Q: The target is endoribonuclease YbeY from Chromohalobacter salexigens: MTPDIDRQVALETATELLPTQADLEAWVGAVLARHPDTDRHELSVRFVTADESQALNRDYRGKDKPTNVLSFPFEAPPGLPLALLGDLAICHAVVVDEAAEQGKPLAHHYAHMVIHGTLHLLGYDHIDDREAEEMEALERELLAHFAIGDPYAE

The starting design is a 70-residue minibinder: MTAEELIRENPGYARKLRRIVRAVVAFTRGRGASEAEAEAEAERMLRERPIFQGYGLPASELPALVRLLR

Here is the predicted structure of the unmutated complex.
Amino acid sequence: MTPDIDRQVALETATELLPTQADLEAWVGAVLARHPDTDRHELSVRFVTADESQALNRDYRGKDKPTNVLSFPFEAPPGLPLALLGDLAICHAVVVDEAAEQGKPLAHHYAHMVIHGTLHLLGYDHIDDREAEEMEALERELLAHFAIGDPYAE
Amino acid sequence: MTAEELIRENPGYARKLRRIVRAVVAFTRGRGASEAEAEAEAERMLRERPIFQGYGLPASELPALVRLLR
């Protein structure tokens, strides 16, 4: 299923380093291809400053610092005729810093963040070890489709 | 930022928000709710997905946004 992505850029500089619309469609599309039972294929992906990430993280997660990705699922009641998954807020500065610290290409780290966030919008979680292993295994498979290495490798 | 400014300056995003608001209002009204109750439900659902607040829209503008989009 082809995702309907509202790509929002809330940055004034360095925007050429961001995932393109085509990148987002490919990565989210791969996630949706593994979930053929869902009709939910619409989302917003907003690339935010550290200040905006910090405000969202503080207000909705109680953590007064920027973070790499925040996922806001749309929790619709049964029968509501909307195909909305929800929204991702991705902090460019944090993603860049993490990619550098981990010695990986920025594009690879962005692919992981988008795939990870999209799985959260679909209801995946990693609260316990079994759920974490299931989610991480799927992430590895999806990233391998794009020739991207295991983000959880030791 | 006001609800009117958000809609004027972000027409693509406003179209998506309108679809959400109208779907929620129609669904809620179809279950027997009043217009005011249906608008309140649309406000609640928008508050649960806060990415629109990144445009600088304060939560106090959500009632106006729902009224403009319904």

Where do they meet?

A: The binder's second helix lies against target strands bearing acidic Asp4, Asp6 and Glu42, and a hydrophobic target loop containing Pro77, Leu80 and Leu82. Its third and fourth helices and their connecting loop reach the target's Arg46, Leu56, Tyr60, Phe72, Phe74 and Asp87. All structures and outcomes here are computed, with nothing measured in a laboratory.

Q: The starting design is the current lead. What happens with valine in place of its Arg49 and phenylalanine in place of Pro50?

A: The pair comes out behind in the prediction. In the binder's loop, valine keeps target Phe74 but loses Leu84 and the salt bridge to Asp87. In helix 4, proline rests against target Leu56, Tyr60 and Phe72, whereas phenylalanine only grazes Tyr60. The pose shifts, and neither edit can be blamed alone.

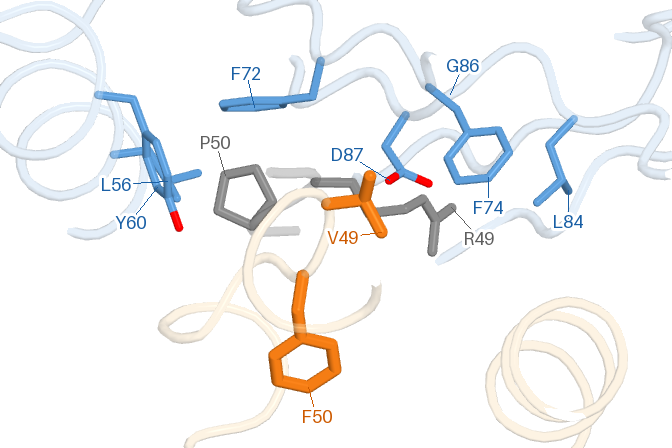
Valine in place of Arg49 and phenylalanine in place of Pro50, with old side chains gray, new ones orange and target residues, including Tyr60, Phe74 and Asp87, blue. Here and below, any dashes link polar atoms that lie close in one sampled model; a bond that most other predictions lack is treated as absent in the text.

Q: And tryptophan in place of Phe27?

A: Predicted affinity is about the same, so phenylalanine stays. Both rings reach from helix 2 to target Pro77 and Leu80, though the larger one loses Gly79.

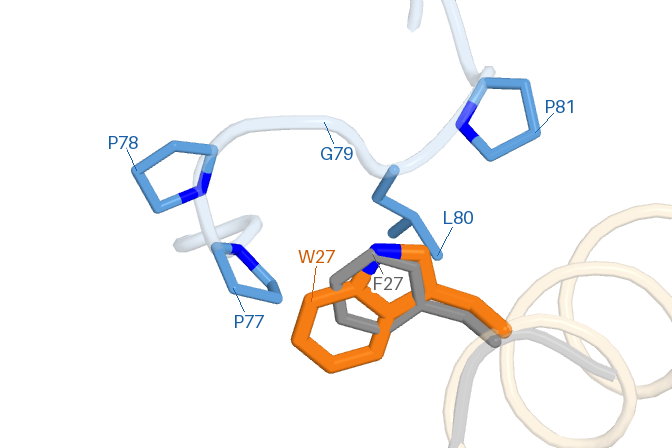
Tryptophan in place of Phe27, beside target Pro77, Gly79 and Leu80.

Q: What about threonine in place of Pro50?

A: It underperforms in silico. A backbone hydrogen bond to target Tyr60 replaces proline's packing against Leu56, Tyr60 and Phe72. New contacts elsewhere apparently cannot make up for that nonpolar fit.

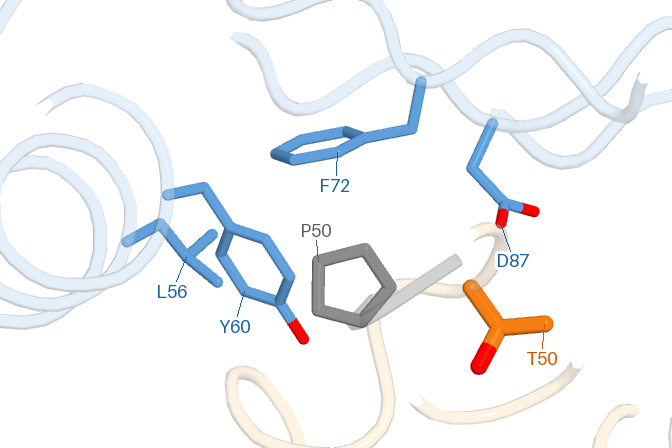
Threonine in place of Pro50, near target Leu56, Tyr60 and Phe72.

Q: How about arginine in place of Tyr13, with glutamine in place of Ile51?

A: This step scores below the current lead. Tyr13, in helix 2, only brushes the target, while arginine brings positive charge near target Arg46. In helix 4, glutamine trades isoleucine's contacts with target Arg46 and Asp87 for Phe72. Repulsion, lost packing or both could be responsible.

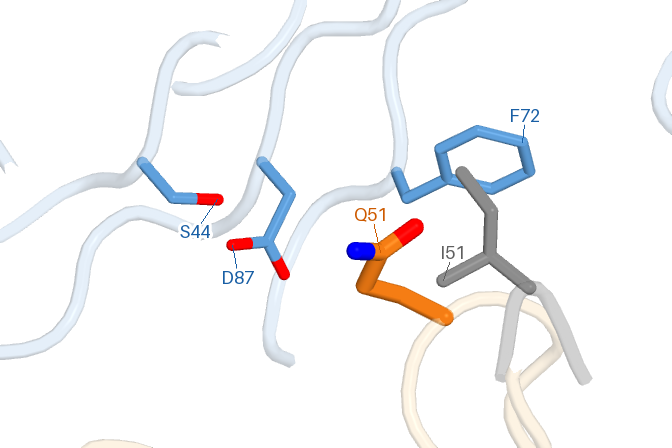
Glutamine in place of Ile51, near target Phe72 and Asp87, with the old binder laid onto the new pose.

Q: What does proline in place of Arg49 do?

A: It makes a poorer predicted binder. Proline finds no stable contact, giving up target Phe74, Leu84 and Asp87. That suggests arginine matters here, with a long stem for the hydrophobic residues and a positive tip for the acid.

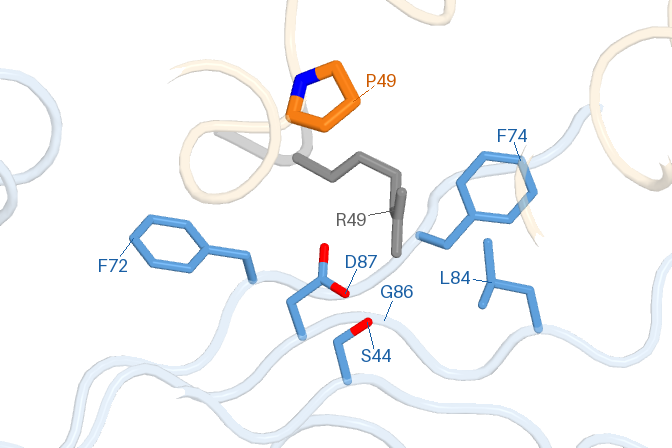
Proline in place of Arg49, near target Phe74, Leu84 and Asp87.

Q: And lysine in place of Arg19?

A: Predicted affinity is higher, and this becomes the current lead. Lysine preserves the salt bridge from helix 2 to target Glu42 and also touches Leu82, perhaps because its slimmer end fits more easily there.

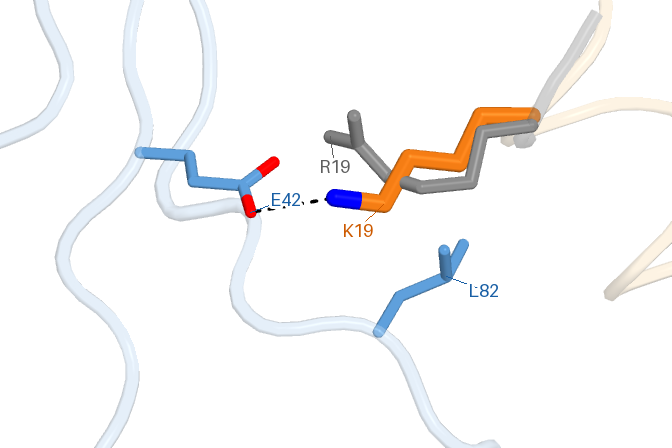
Lysine in place of Arg19, with target Glu42 and Leu82.

Q: What comes of aspartate in place of Ile51?

A: It falls far behind in the prediction. Isoleucine lies against target Arg46 and Asp87. Aspartate loses that packing and sets a negative charge beside Asp87, which probably repels it.

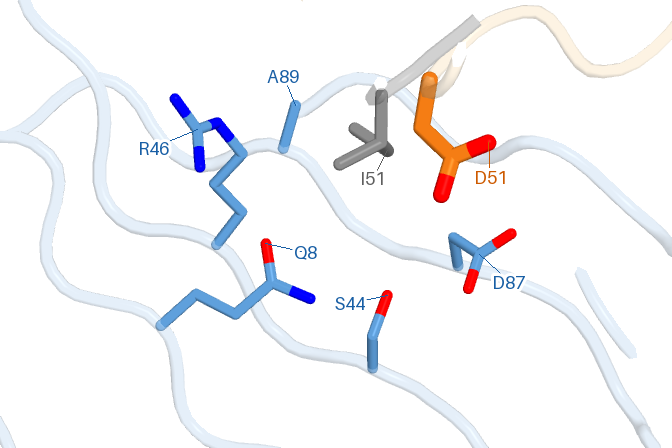
Aspartate in place of Ile51, near target Arg46 and Asp87.

Q: How does arginine in place of Met45 fare, together with phenylalanine in place of Tyr55?

A: The pair outperforms the current lead in silico, and both edits carry forward. From helix 3, arginine keeps target Pro77, loses Phe74 and hydrogen-bonds to the backbone of Glu75. In helix 4, phenylalanine stays against target Arg46 and, lacking a hydroxyl, exchanges a hydrogen bond to Gln8 for packing. Binder Lys16 gains contacts with target Asp4 and Leu43, while some others disappear, including binder Lys19's with target Leu82. Neither edit can take the credit alone.

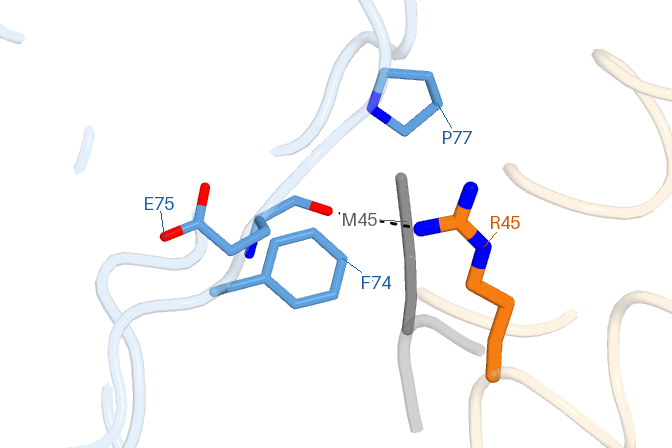
Arginine in place of Met45, beside target Phe74, Glu75 and Pro77.

Q: What about glycine in place of Ala23?

A: Predicted affinity is lower. Alanine's methyl group nestles against target Leu80 and Leu82, whereas glycine hardly reaches Leu80. Its flexibility may also loosen helix 2.

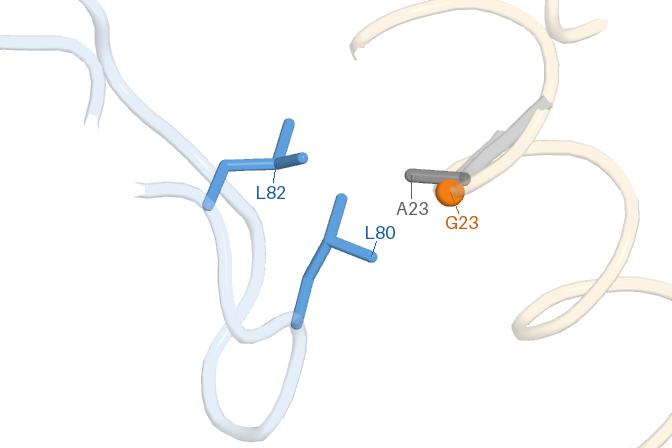
Glycine in place of Ala23, facing target Leu80 and Leu82.

Q: And threonine in place of Phe27, with isoleucine in place of Glu48?

A: That step scores far below the current lead. Threonine retains target Leu80 but loses Pro77 and Gly79. Position 48, in helix 3, only skims target Tyr60 with either residue. Losing the ring is the likelier cause, though the step does not isolate it.

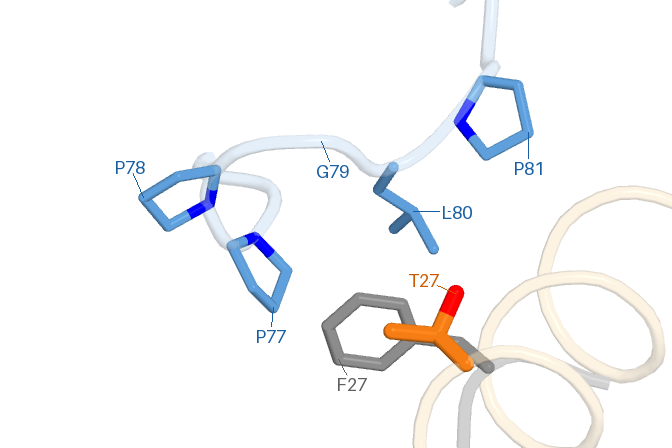
Threonine in place of Phe27, beside target Pro77, Gly79 and Leu80.

Q: What happens with glutamate in place of Gly54?

A: The result is a much poorer predicted binder. Glycine, in helix 4, makes a backbone hydrogen bond to target Arg46. Glutamate instead forms a salt bridge with Arg46 and touches Leu56, but also presses close to the target's Glu52. Repulsion there may outweigh the new bridge, and binder Lys16 and Lys19 lose contacts too.

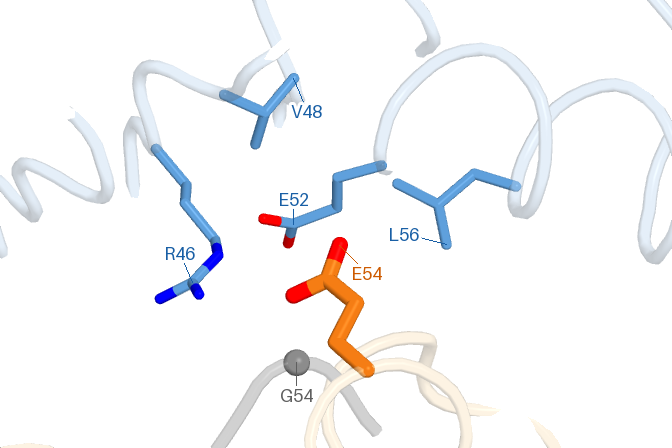
Glutamate in place of Gly54, among target Arg46, Glu52 and Leu56.

Q: And leucine in place of Gly54?

A: It comes out ahead in the prediction and joins the current lead. Leucine also gives up the backbone bond, but settles against target Glu52 and Leu56, while binder Ile51 gains target Ala89. There seems to be room for a side chain here, with a nonpolar one suiting it better than an acid.

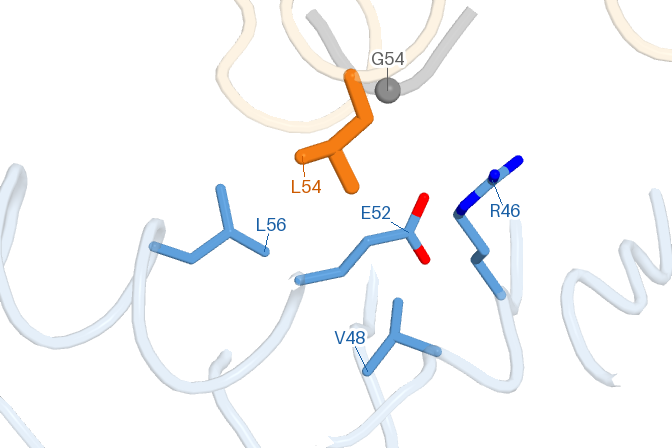
Leucine in place of Gly54, among target Arg46, Glu52 and Leu56.

Q: How about glycine in place of Lys16, with glutamate in place of Pro50?

A: This underperforms badly in silico. The variant cannot be placed reliably on the target, so its contacts are unknown. It removes a helix 2 lysine that bonds to target Asp4 and touches Ile5, Asp6 and Leu43, along with the proline that meets target Tyr60 and Phe72. Either loss could matter.

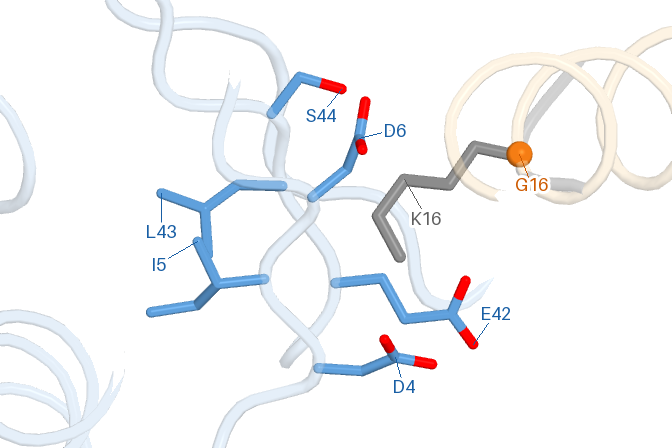
Glycine in place of Lys16, near target Asp4, Asp6 and Leu43, with the variant laid onto the earlier design's pose.

Q: What does arginine in place of Phe27 do?

A: Predicted affinity is much lower. Like threonine, arginine holds target Leu80 but lets go of Pro77 and Gly79. A flexible, charged chain is probably a poor substitute for a flat ring against this nonpolar loop.

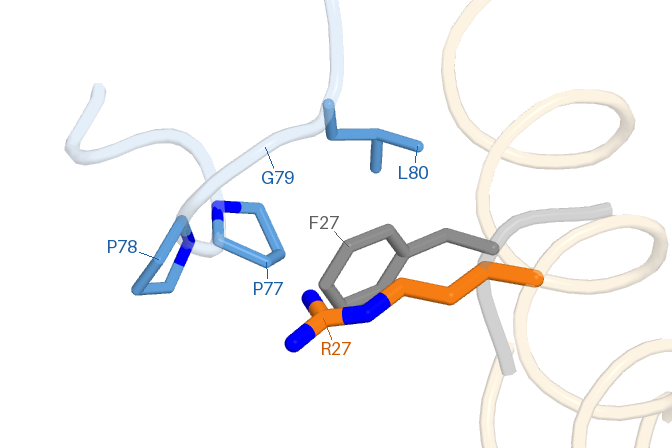
Arginine in place of Phe27, beside target Pro77, Gly79 and Leu80.

Q: And arginine in place of Lys16?

A: It scores about level, and lysine stays. Arginine keeps the bonds to target Asp4, adding a salt bridge to Glu42 and a hydrogen bond to Leu43's backbone. It loses lysine's packing against target Ile5, Asp6 and Leu43, so gains and losses may cancel.

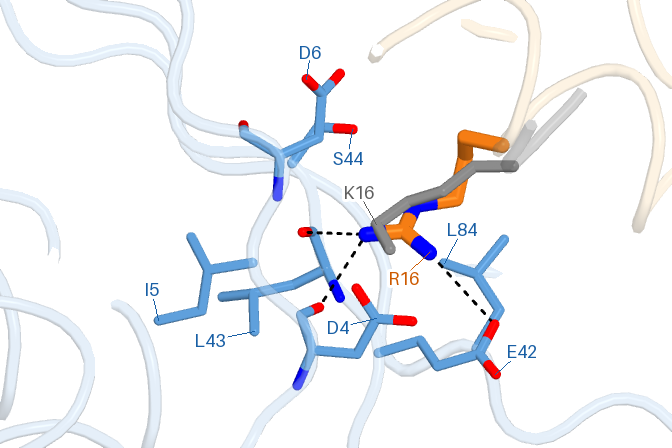
Arginine in place of Lys16, near target Asp4, Glu42 and Leu43.

Q: What about leucine in place of Gly12?

A: It lands far behind in the prediction. Either residue scarcely meets target Asp6, so the local contacts do not explain this. Binder Lys16 and Lys19 lose contacts farther along helix 2, hinting that the added bulk disturbs how the helix sits.

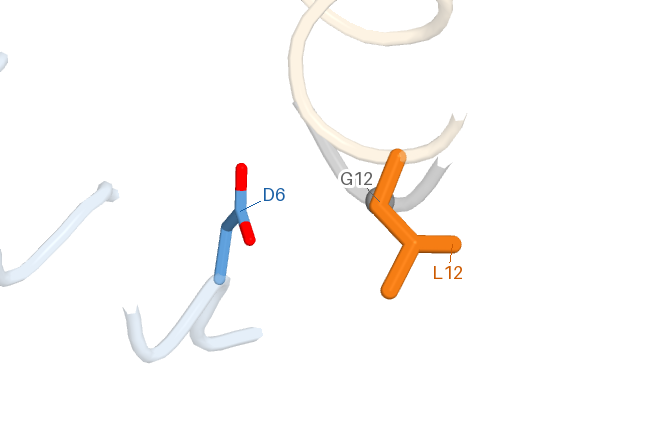
Leucine in place of Gly12, near target Asp6.

Q: How does arginine in place of Lys19 fare?

A: Predicted affinity is essentially unchanged, so the current lead keeps lysine. Both form salt bridges with target Asp4 and Glu42. Neither now touches target Leu82, which may be why lysine's earlier advantage does not reappear.

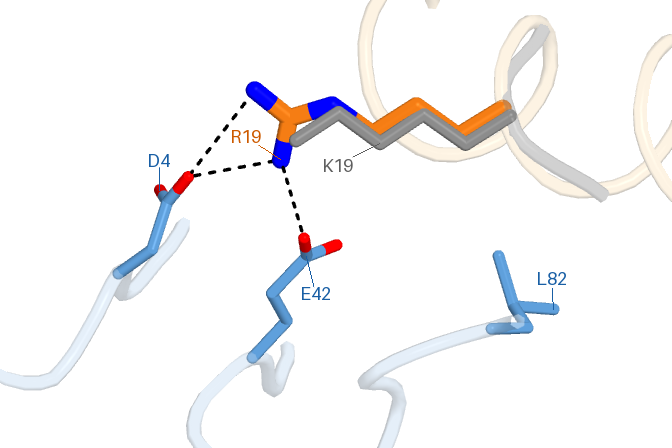
Arginine in place of Lys19, with target Asp4, Glu42 and Leu82.

Q: And leucine in place of Tyr13?

A: It scores far below the current lead. Tyrosine by now makes a backbone hydrogen bond to target Asp6 and leans on Gln8, while leucine merely brushes Asp6. The ring may help seat helix 2, since binder Lys16 also loses target Ile5.

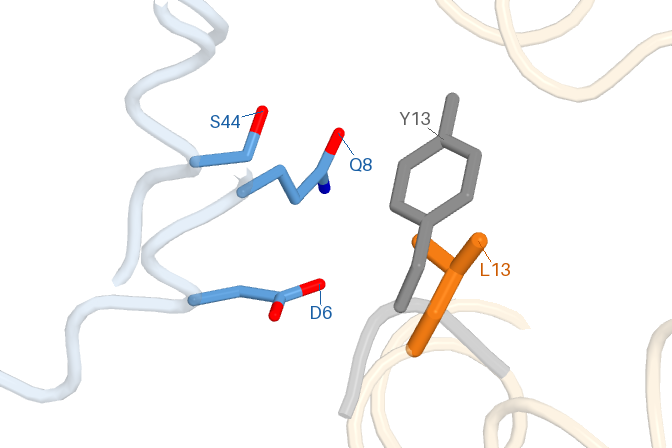
Leucine in place of Tyr13, near target Asp6 and Gln8.

Q: Which design is best overall?

A: The one with lysine in place of Arg19, arginine in place of Met45, leucine in place of Gly54 and phenylalanine in place of Tyr55. It is a far better predicted binder than the start, with a confidently modelled interface. Its sequence is: MTAEELIRENPGYARKLRKIVRAVVAFTRGRGASEAEAEAEAERRLRERPIFQLFGLPASELPALVRLLR

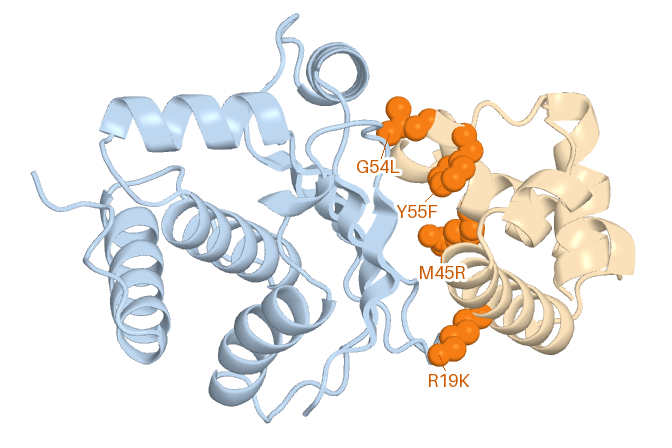
The whole final complex, with the target pale blue, the binder pale orange and side chains that differ from the start as orange spheres.

Q: What does this target want from a binder?

A: Along helix 2, the predictions favor lysine or arginine at 16 and 19, facing target Asp4 and Glu42, with glycine kept at 12 and tyrosine at 13. Against the target's hydrophobic loop, they favor alanine over glycine at 23 and an aromatic ring at 27. Binder Ile20 lies there too, though no step tests it.

Farther along, they favor arginine at 49 for target Phe74 and Asp87, proline at 50 against Tyr60 and Phe72, isoleucine at 51 against Arg46, Asp87 and Ala89, and leucine at 54 against Glu52 and Leu56. Arginine at 45 and phenylalanine at 55 are supported only as a pair.

The predictions argue against leucine at 12 or 13, losing the ring at 27, and replacing binder Arg49 or Pro50. They also strongly disfavor acids at 51 and 54, where the target's Arg46 offers a positive partner but its Asp87 or Glu52 lies close by.